# Mutating a minibinder against the GTPase Era

Our target comes from the alphaproteobacterial GTP-binding protein Era: MDRDVRLRTRIRVQALLRQCQSRGVFAAVVVSGDPDAGAVLVKVNTLGNGCWVLSQIRLPDGRPAWMRGTGEQAVTEQEADAYIARQRGYDDDLWVVEVEDRKGWHPLIDEVLL

Our starting binder has 63 residues: QLPNLLGMTEENIADMYKKMKAQGVDPDDLFEYSFKDKNGEDRTILILPGTPEMMYKALKALQ

This is the structural model for those sequences.
């Protein structure tokens, strides 16, 4: 909903963690950012079949969406962490959430476009 | 089976759960936990308290 873009980032991150907890999926904040306006990266770790890092974008009509910042193919955990480190180098206020699921589930599945 | 949980050891999981219970944390709020991982690196995470409880119960079921 449009109101989600106005929620404090800490509240949005808590909501992501609650979605994971409700499914019995492990998730944690591994880097805290600005609690009001920080951007969020989500690392999806399949525990042996690679990782993705999701970043938030805005569609032309203003709706929020997510993209696979590391590309369509899963990358190694080392490659995912390198991507995250580069983004953090550009943005000190960034949050990083890690989700661990062997089948690659994460709460943003229906919101990822690319 | 236990998740990879950022390189946490079984000792880290048990310690995290016990510290969380001792603090009496709000189950709807984030709990901060700092530990030394399997590689000896210092880590700090924020997590919902229901997840450490789930992990600790899973750990005990394996023993």
């Amino acid at each position: 909903m449009d109101r989600d873009v106005r929620l404090r980032t800490r509240i949005r991150v808590q909501a992501l963690l609650r979605q994971c907890q409700s499914r019995g999926v492990f998730a944690a904040v591994v880097v805290s950012g600005d609690p009001d306006a920080g951007a969020v990266l989500v690392k999806v770790n399949t525990l042996g079949n690679g990782c993705w890092v999701l970043s938030q974008i805005r569609l032309p009509d203003g709706r929020p969406a997510w993209m696979r910042g590391t590309g369509e193919q899963a990358v190694t955990e080392q490659e995912a962490d390198a991507y995250i480190a580069r983004q953090r180098g550009y943005d000190d206020d960034l949050w990083v959430v890690e989700v661990e699921d062997r089948k690659g589930w994460h709460p943003l599945i229906d919101e990822v476009l690319l | 089976q236990l998740p990879n949980l950022l390189g946490m050891t079984e000792e880290n999981i048990a310690d995290m759960y016990k510290k969380m219970k001792a603090q009496g944390v709000d189950p709807d709020d984030l709990f901060e936990y700092s530990f030394k991982d399997k590689n000896g690196e210092d880590r700090t995470i924020l997590i919902l308290p229901g997840t450490p409880e789930m992990m600790y119960k899973a750990l005990k079921a394996l023993q």

Let's walk around the site. The binder's second strand pairs, through Leu46, with the backbone of Era's Val29. Its second helix covers Era's Phe26 and hydrogen-bonds to Era's Gln21. Its N-terminal loop lies by Era's acidic Glu98 and Glu100, and another loop meets the helix carrying Era's Gln14 and Arg18.

Every structure and every shift in binding here is computed, with nothing measured. At each step we compare a variant with the reference, the best design so far. Residues belong to the binder unless I assign them to Era.

## Step 1: p.Leu6Asn + p.Asp29Lys

This pair is predicted to be very damaging, so we drop it. Leu6 lies against Era's Val30 and Glu98, its backbone bonded to Era's Glu100; asparagine trades all that for a hydrogen bond to Era's Glu77. Reversing the charge at 29 removes a salt bridge to Era's Arg10 and a hydrogen bond to Era's Gln14. Either mutation could be responsible.

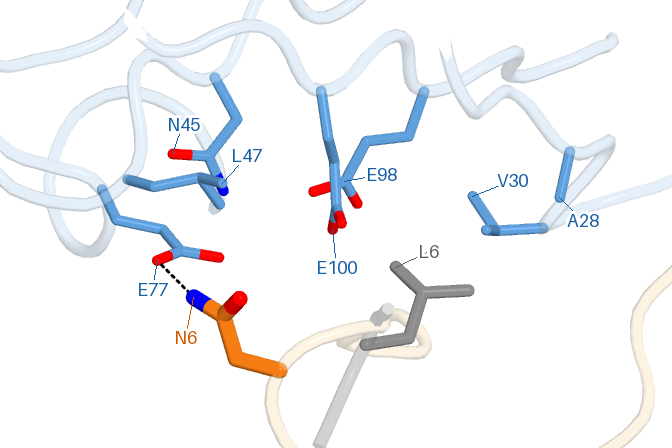
Here is p.Leu6Asn, old side chain gray and new orange, with Era's residues, including Val30, Glu77, Glu98 and Glu100, in blue. Dashes in these pictures mark polar contacts in a single prediction; the text follows the consensus of the predictions, so the two can differ.

## Step 2: p.Leu30Ile + p.Ile45Glu

By the model, this variant is far less likely to bind. In the reference, Leu30 rests on Era's Gln14, and Ile45 on Era's Ala28 and Val30. A charge on that nonpolar patch is plausibly costly, but the variant cannot be placed reliably, and we cannot separate the mutations.

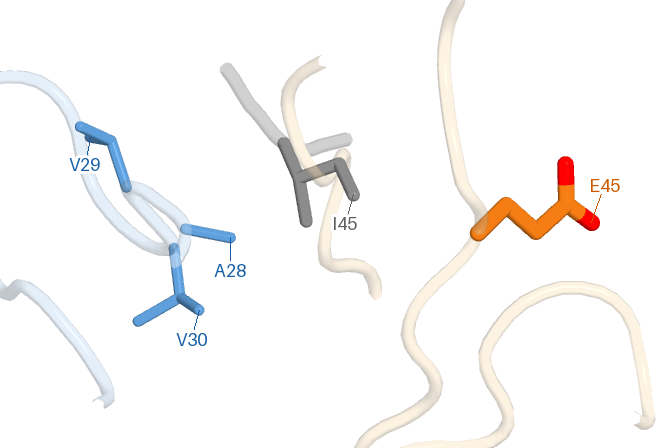
We see p.Ile45Glu by Era's Ala28, Val29 and Val30, with the variant laid onto the reference pose.

## Step 3: p.Ala58Glu

This mutation is expected to help, and it gives us a new reference. Ala58, in the second helix, has no lasting contact with the target. Glutamate reaches Era's Phe26, while Met54 gains contact with Era's Gln21. The longer side chain may help cover the aromatic ring while leaving its charged tip in water.

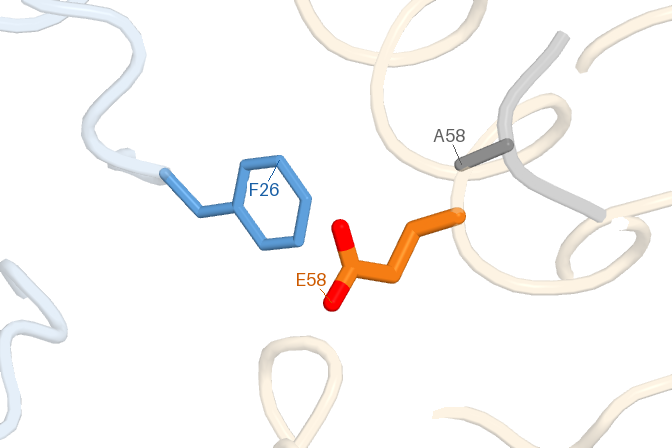
This is p.Ala58Glu beside Era's Phe26.

## Step 4: p.Asp28Asn + p.Leu30Lys

These two are expected to hurt badly, and we leave them behind. In the reference, Asp28 forms a salt bridge with Era's Arg18, and Leu30 leans on Era's Gln14. Removing an acid and adding a base probably suits this arginine-bearing helix poorly, though there is no trustworthy pose to check that against.

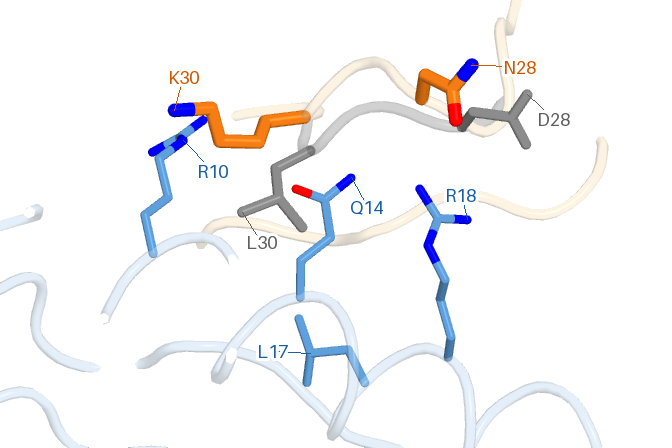
Laid onto the reference pose, p.Asp28Asn + p.Leu30Lys appears with Era's Arg10, Gln14, Leu17 and Arg18.

## Step 5: p.Thr44Ile

The change is predicted to be tolerated, with no gain, so Thr44 stays. Although position 44 is on the pairing strand, both side chains only graze Era's Val29 and Val30, so the extra hydrophobic surface presumably has little to cover.

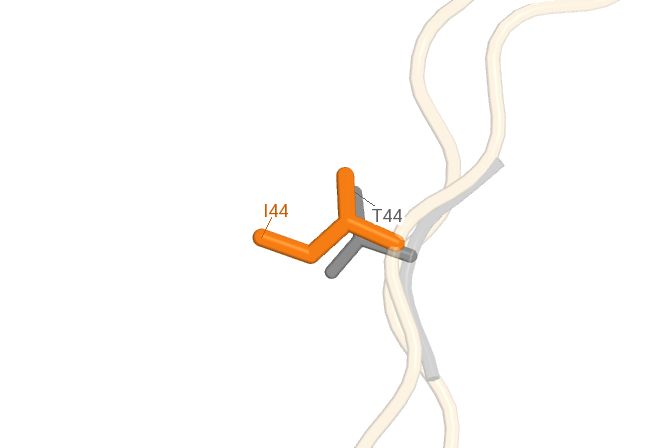
Here is p.Thr44Ile, with no Era residue near enough to draw.

## Step 6: p.Leu46Lys

The model finds this variant about as likely to bind, and we keep Leu46. Lysine preserves the backbone pairing and packing with Era's Val29 and adds a hydrogen bond to Era's Ser32, while Met54 loses touch with Era's Gln21. Strand pairing uses main-chain atoms, which may be why such different side chains both fit.

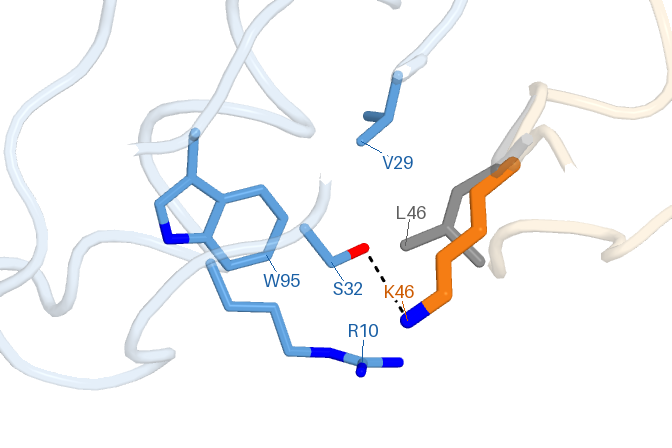
Era's Arg10, Val29, Ser32 and Trp95 accompany p.Leu46Lys.

## Step 7: p.Leu6Lys

Lysine here is predicted to be severely damaging, and the reference stands. Leu6 nestles against Era's Glu98 and Glu100, with a backbone hydrogen bond to the latter; lysine hardly reaches Era's Glu100. Notice that nearby acids do not guarantee a salt bridge. How the loop sits seems to matter more.

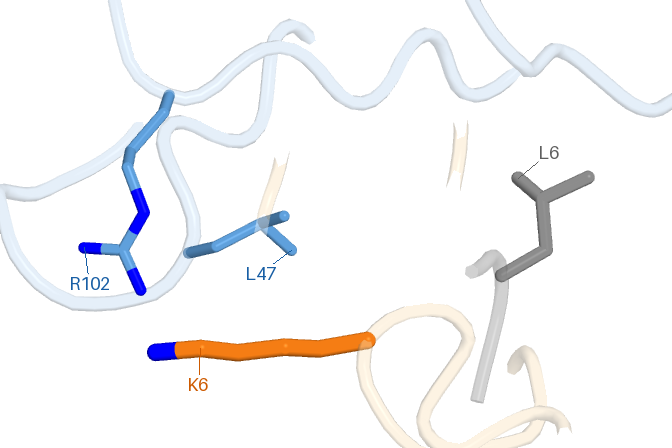
We see p.Leu6Lys with Era's Leu47 and Arg102, the old binder laid onto the new pose.

## Step 8: p.Gly50Lys

This variant is less likely to bind, by the model, so we set it aside. The backbones of Gly50 and Thr51 both hydrogen-bond to Era's Gln21. With lysine those bonds disappear, Thr51 leaves Era's Phe26, and Met54 leaves Era's Gly24. New contacts farther along the helix suggest that it shifts to accommodate the side chain.

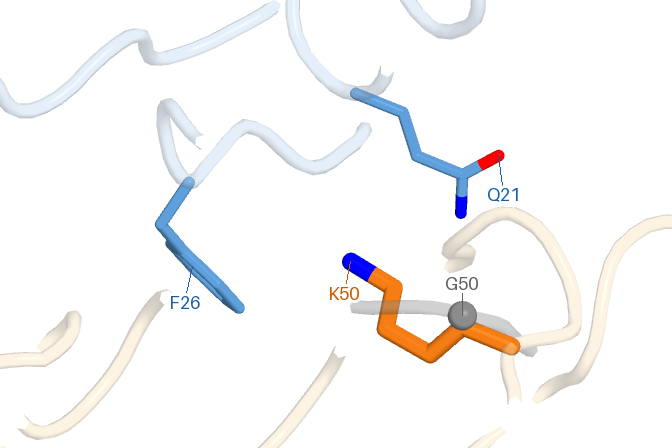
This view shows p.Gly50Lys with Era's Gln21 and Phe26.

## Step 9: p.Leu46Asp + p.Glu58Val

Together these are expected to hurt, and neither is kept. Asp46 holds on to Era's Val29 and bonds to Era's Ser32, much as lysine did. Val58 loses the contact with Era's Phe26, and the helix's backbone bonds to Era's Gln21 vanish. That points toward position 58, but a double mutation cannot settle it.

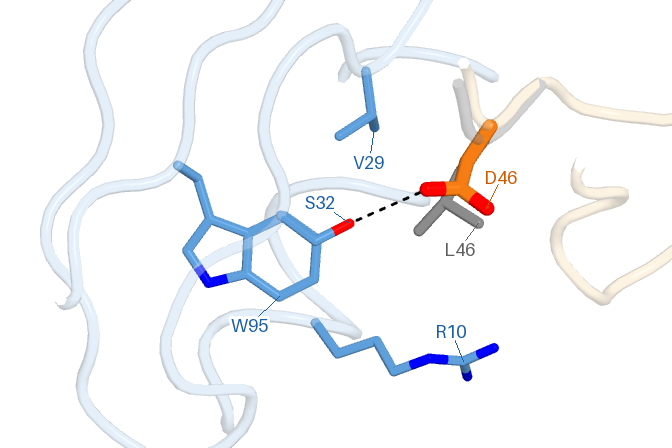
Here p.Leu46Asp is drawn with Era's Arg10, Val29, Ser32 and Trp95.

## Step 10: p.Glu58Met

Methionine is predicted to be damaging, so glutamate remains. Despite its length, Met58 makes no stable contact with Era's Phe26, and Gly50 and Thr51 again lose their bonds to Era's Gln21. Length alone seems insufficient; glutamate's polarity may help seat the helix.

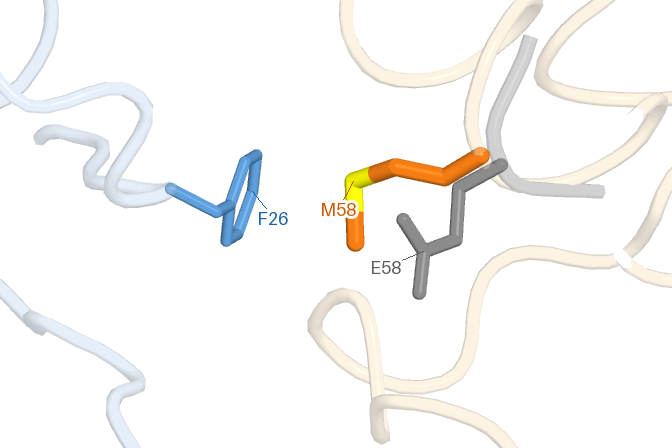
Era's Phe26 is shown with p.Glu58Met.

## Step 11: p.Leu2Val + p.Thr51Ser

The model makes this pair much less likely to bind, and we discard it. Position 2 only brushes Era's Arg102 either way. Ser51 still touches Era's Phe26, but both backbone bonds to Era's Gln21 go, and Ile45 slips off Era's Ala28. Threonine's methyl group may steady this region, although its effect is not isolated.

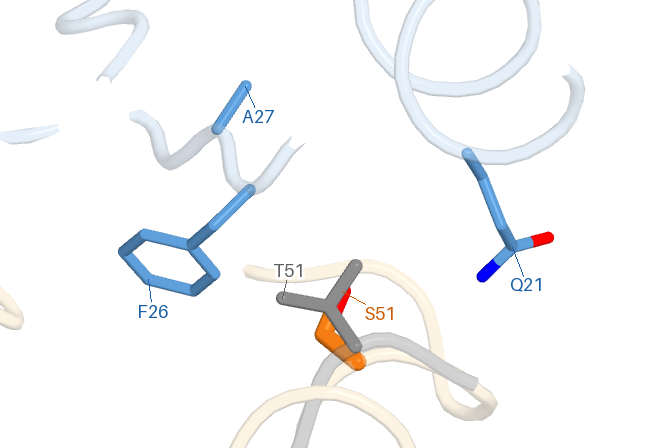
We see p.Thr51Ser with Era's Gln21, Phe26 and Ala27.

## Step 12: p.Asn4Arg + p.Pro52Ile

This pair is predicted to be advantageous, and both mutations enter the reference. Asn4 touches Era's Leu47; arginine keeps that contact, extends over Era's Phe26 and hydrogen-bonds to the backbone of Era's Gly24. Position 52 has no persistent target contact before or after, but replacing proline could affect the helix, so we cannot credit arginine alone.

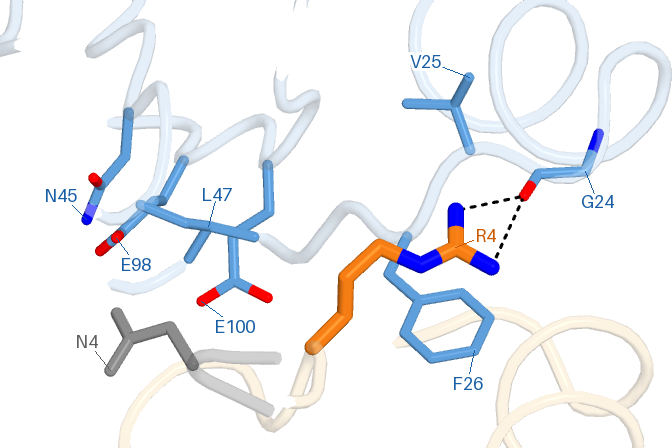
Here is p.Asn4Arg among Era's residues, including Gly24, Phe26, Leu47 and Glu100.

## Step 13: p.Leu48Met

The swap is expected neither to help nor to hurt, and Leu48 stays. Both side chains lie against Era's Leu17, Arg18 and Gln21, suggesting that either medium-sized hydrophobic residue fills this spot adequately.

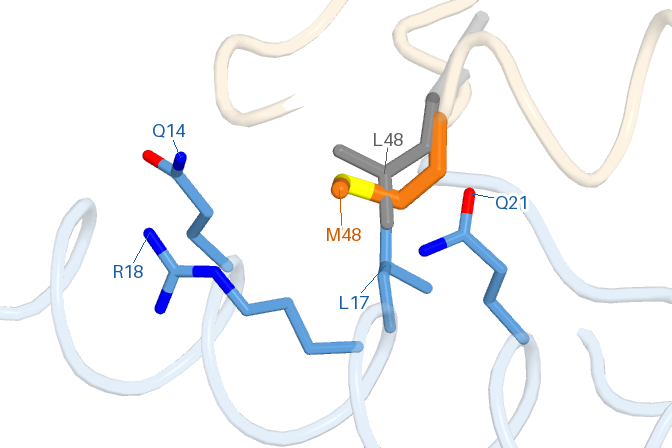
Era's Gln14, Leu17, Arg18 and Gln21 appear with p.Leu48Met.

## Step 14: p.Leu6Gly

With glycine, the design is more likely to bind, by the model, and becomes the reference. Leucine's packing, now on Era's Phe26, Ala27 and Glu100, is gone, and the backbone hydrogen bond moves from Era's Glu100 to its Glu98. Meanwhile, Leu5 settles onto Era's Phe26, and Arg4 exchanges its bond to Era's Gly24 for a salt bridge with Era's Glu100.

Why does glycine differ from asparagine and lysine? Perhaps its small size and flexibility let the neighbors fit better. But those earlier variants lack Arg4, so the benefit may depend on that residue.

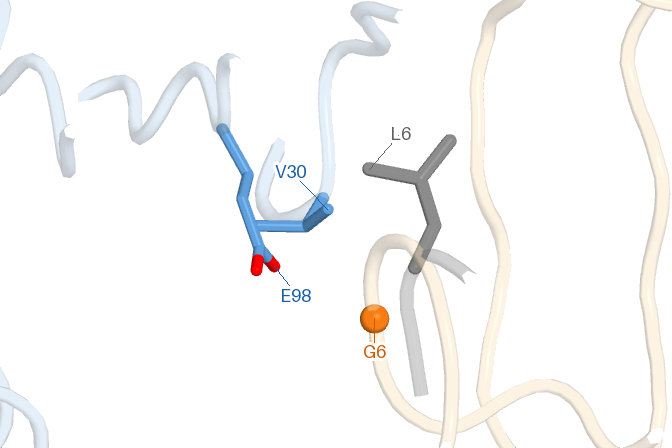
With the old binder laid onto the new pose, p.Leu6Gly appears by Era's Val30 and Glu98.

## Step 15: p.Asp29Glu

This mutation is predicted to be neutral, and we retain Asp29. In the current reference, aspartate only skims Era's Gln14. Glutamate does the same, with the same charge, and its extra length finds no new partner.

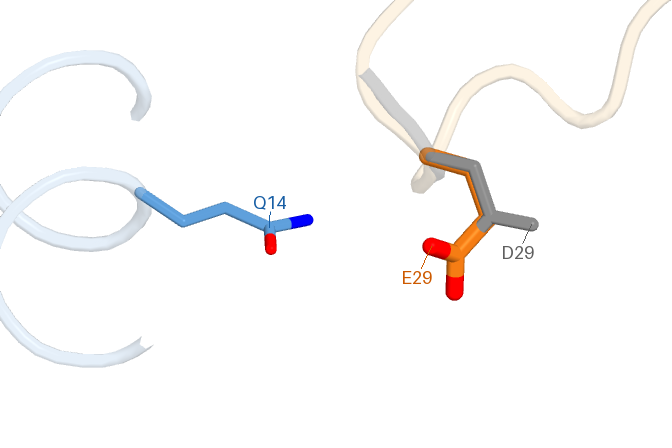
This is p.Asp29Glu near Era's Gln14.

## Step 16: p.Gly50Arg

Arginine is predicted to be tolerated, without displacing the reference. The backbone bonds from positions 50 and 51 to Era's Gln21 are lost, but Arg50 lays its side chain against that glutamine. This may compensate in a way that lysine's glancing contact does not, though the reference has also changed since step 8.

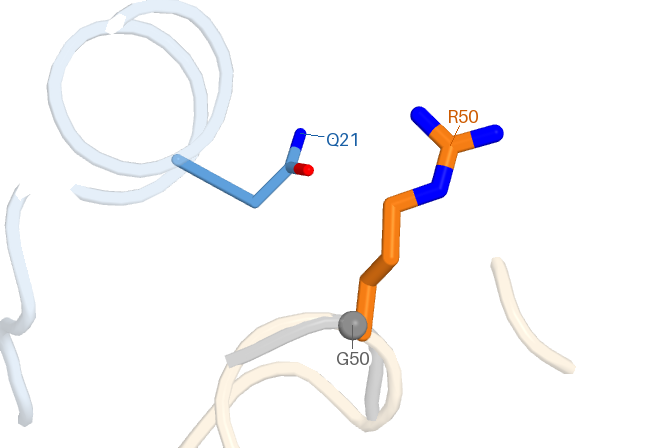
We see p.Gly50Arg beside Era's Gln21.

## What Era wants from a binder

The best design carries p.Asn4Arg + p.Leu6Gly + p.Pro52Ile + p.Ala58Glu. By the model, it is far more likely to bind than the start, and its interface is predicted with confidence.

Here is its sequence: QLPRLGGMTEENIADMYKKMKAQGVDPDDLFEYSFKDKNGEDRTILILPGTIEMMYKELKALQ

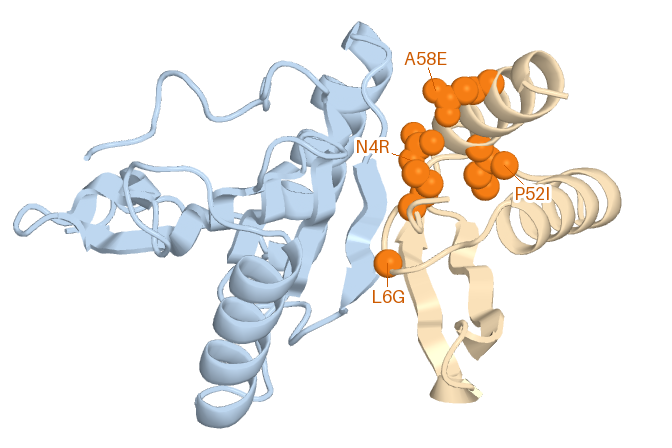
The whole complex shows Era in pale blue and the binder in pale orange, with side chains that differ from the start as orange spheres.

So what should you take home? The predictions favor a strand paired with Era's Val29 through position 46, where leucine or lysine serves. Around it they favor hydrophobic side chains: Ile45 on Era's Val30, Ile47 on Era's Ala28, and leucine or methionine at 48 against Era's helix.

In the binder's second helix, they favor Thr51, Met54, Met55 and Glu58 gathered around Era's Phe26, with the backbones of Gly50 and Thr51 bonded to Era's Gln21. Losing those bonds usually accompanies a poorer prediction, with Arg50 the exception. In the N-terminal loop, they favor Arg4 paired with Era's Glu100, a closely packed Leu5 and, in that company, glycine at 6.

They argue against lysine at 6 or 50 and methionine at 58. More tentatively, because the evidence comes from paired mutations, they disfavor a charge at 45, serine at 51, valine at 58, and a more positive loop at 28 to 30 facing Era's arginines.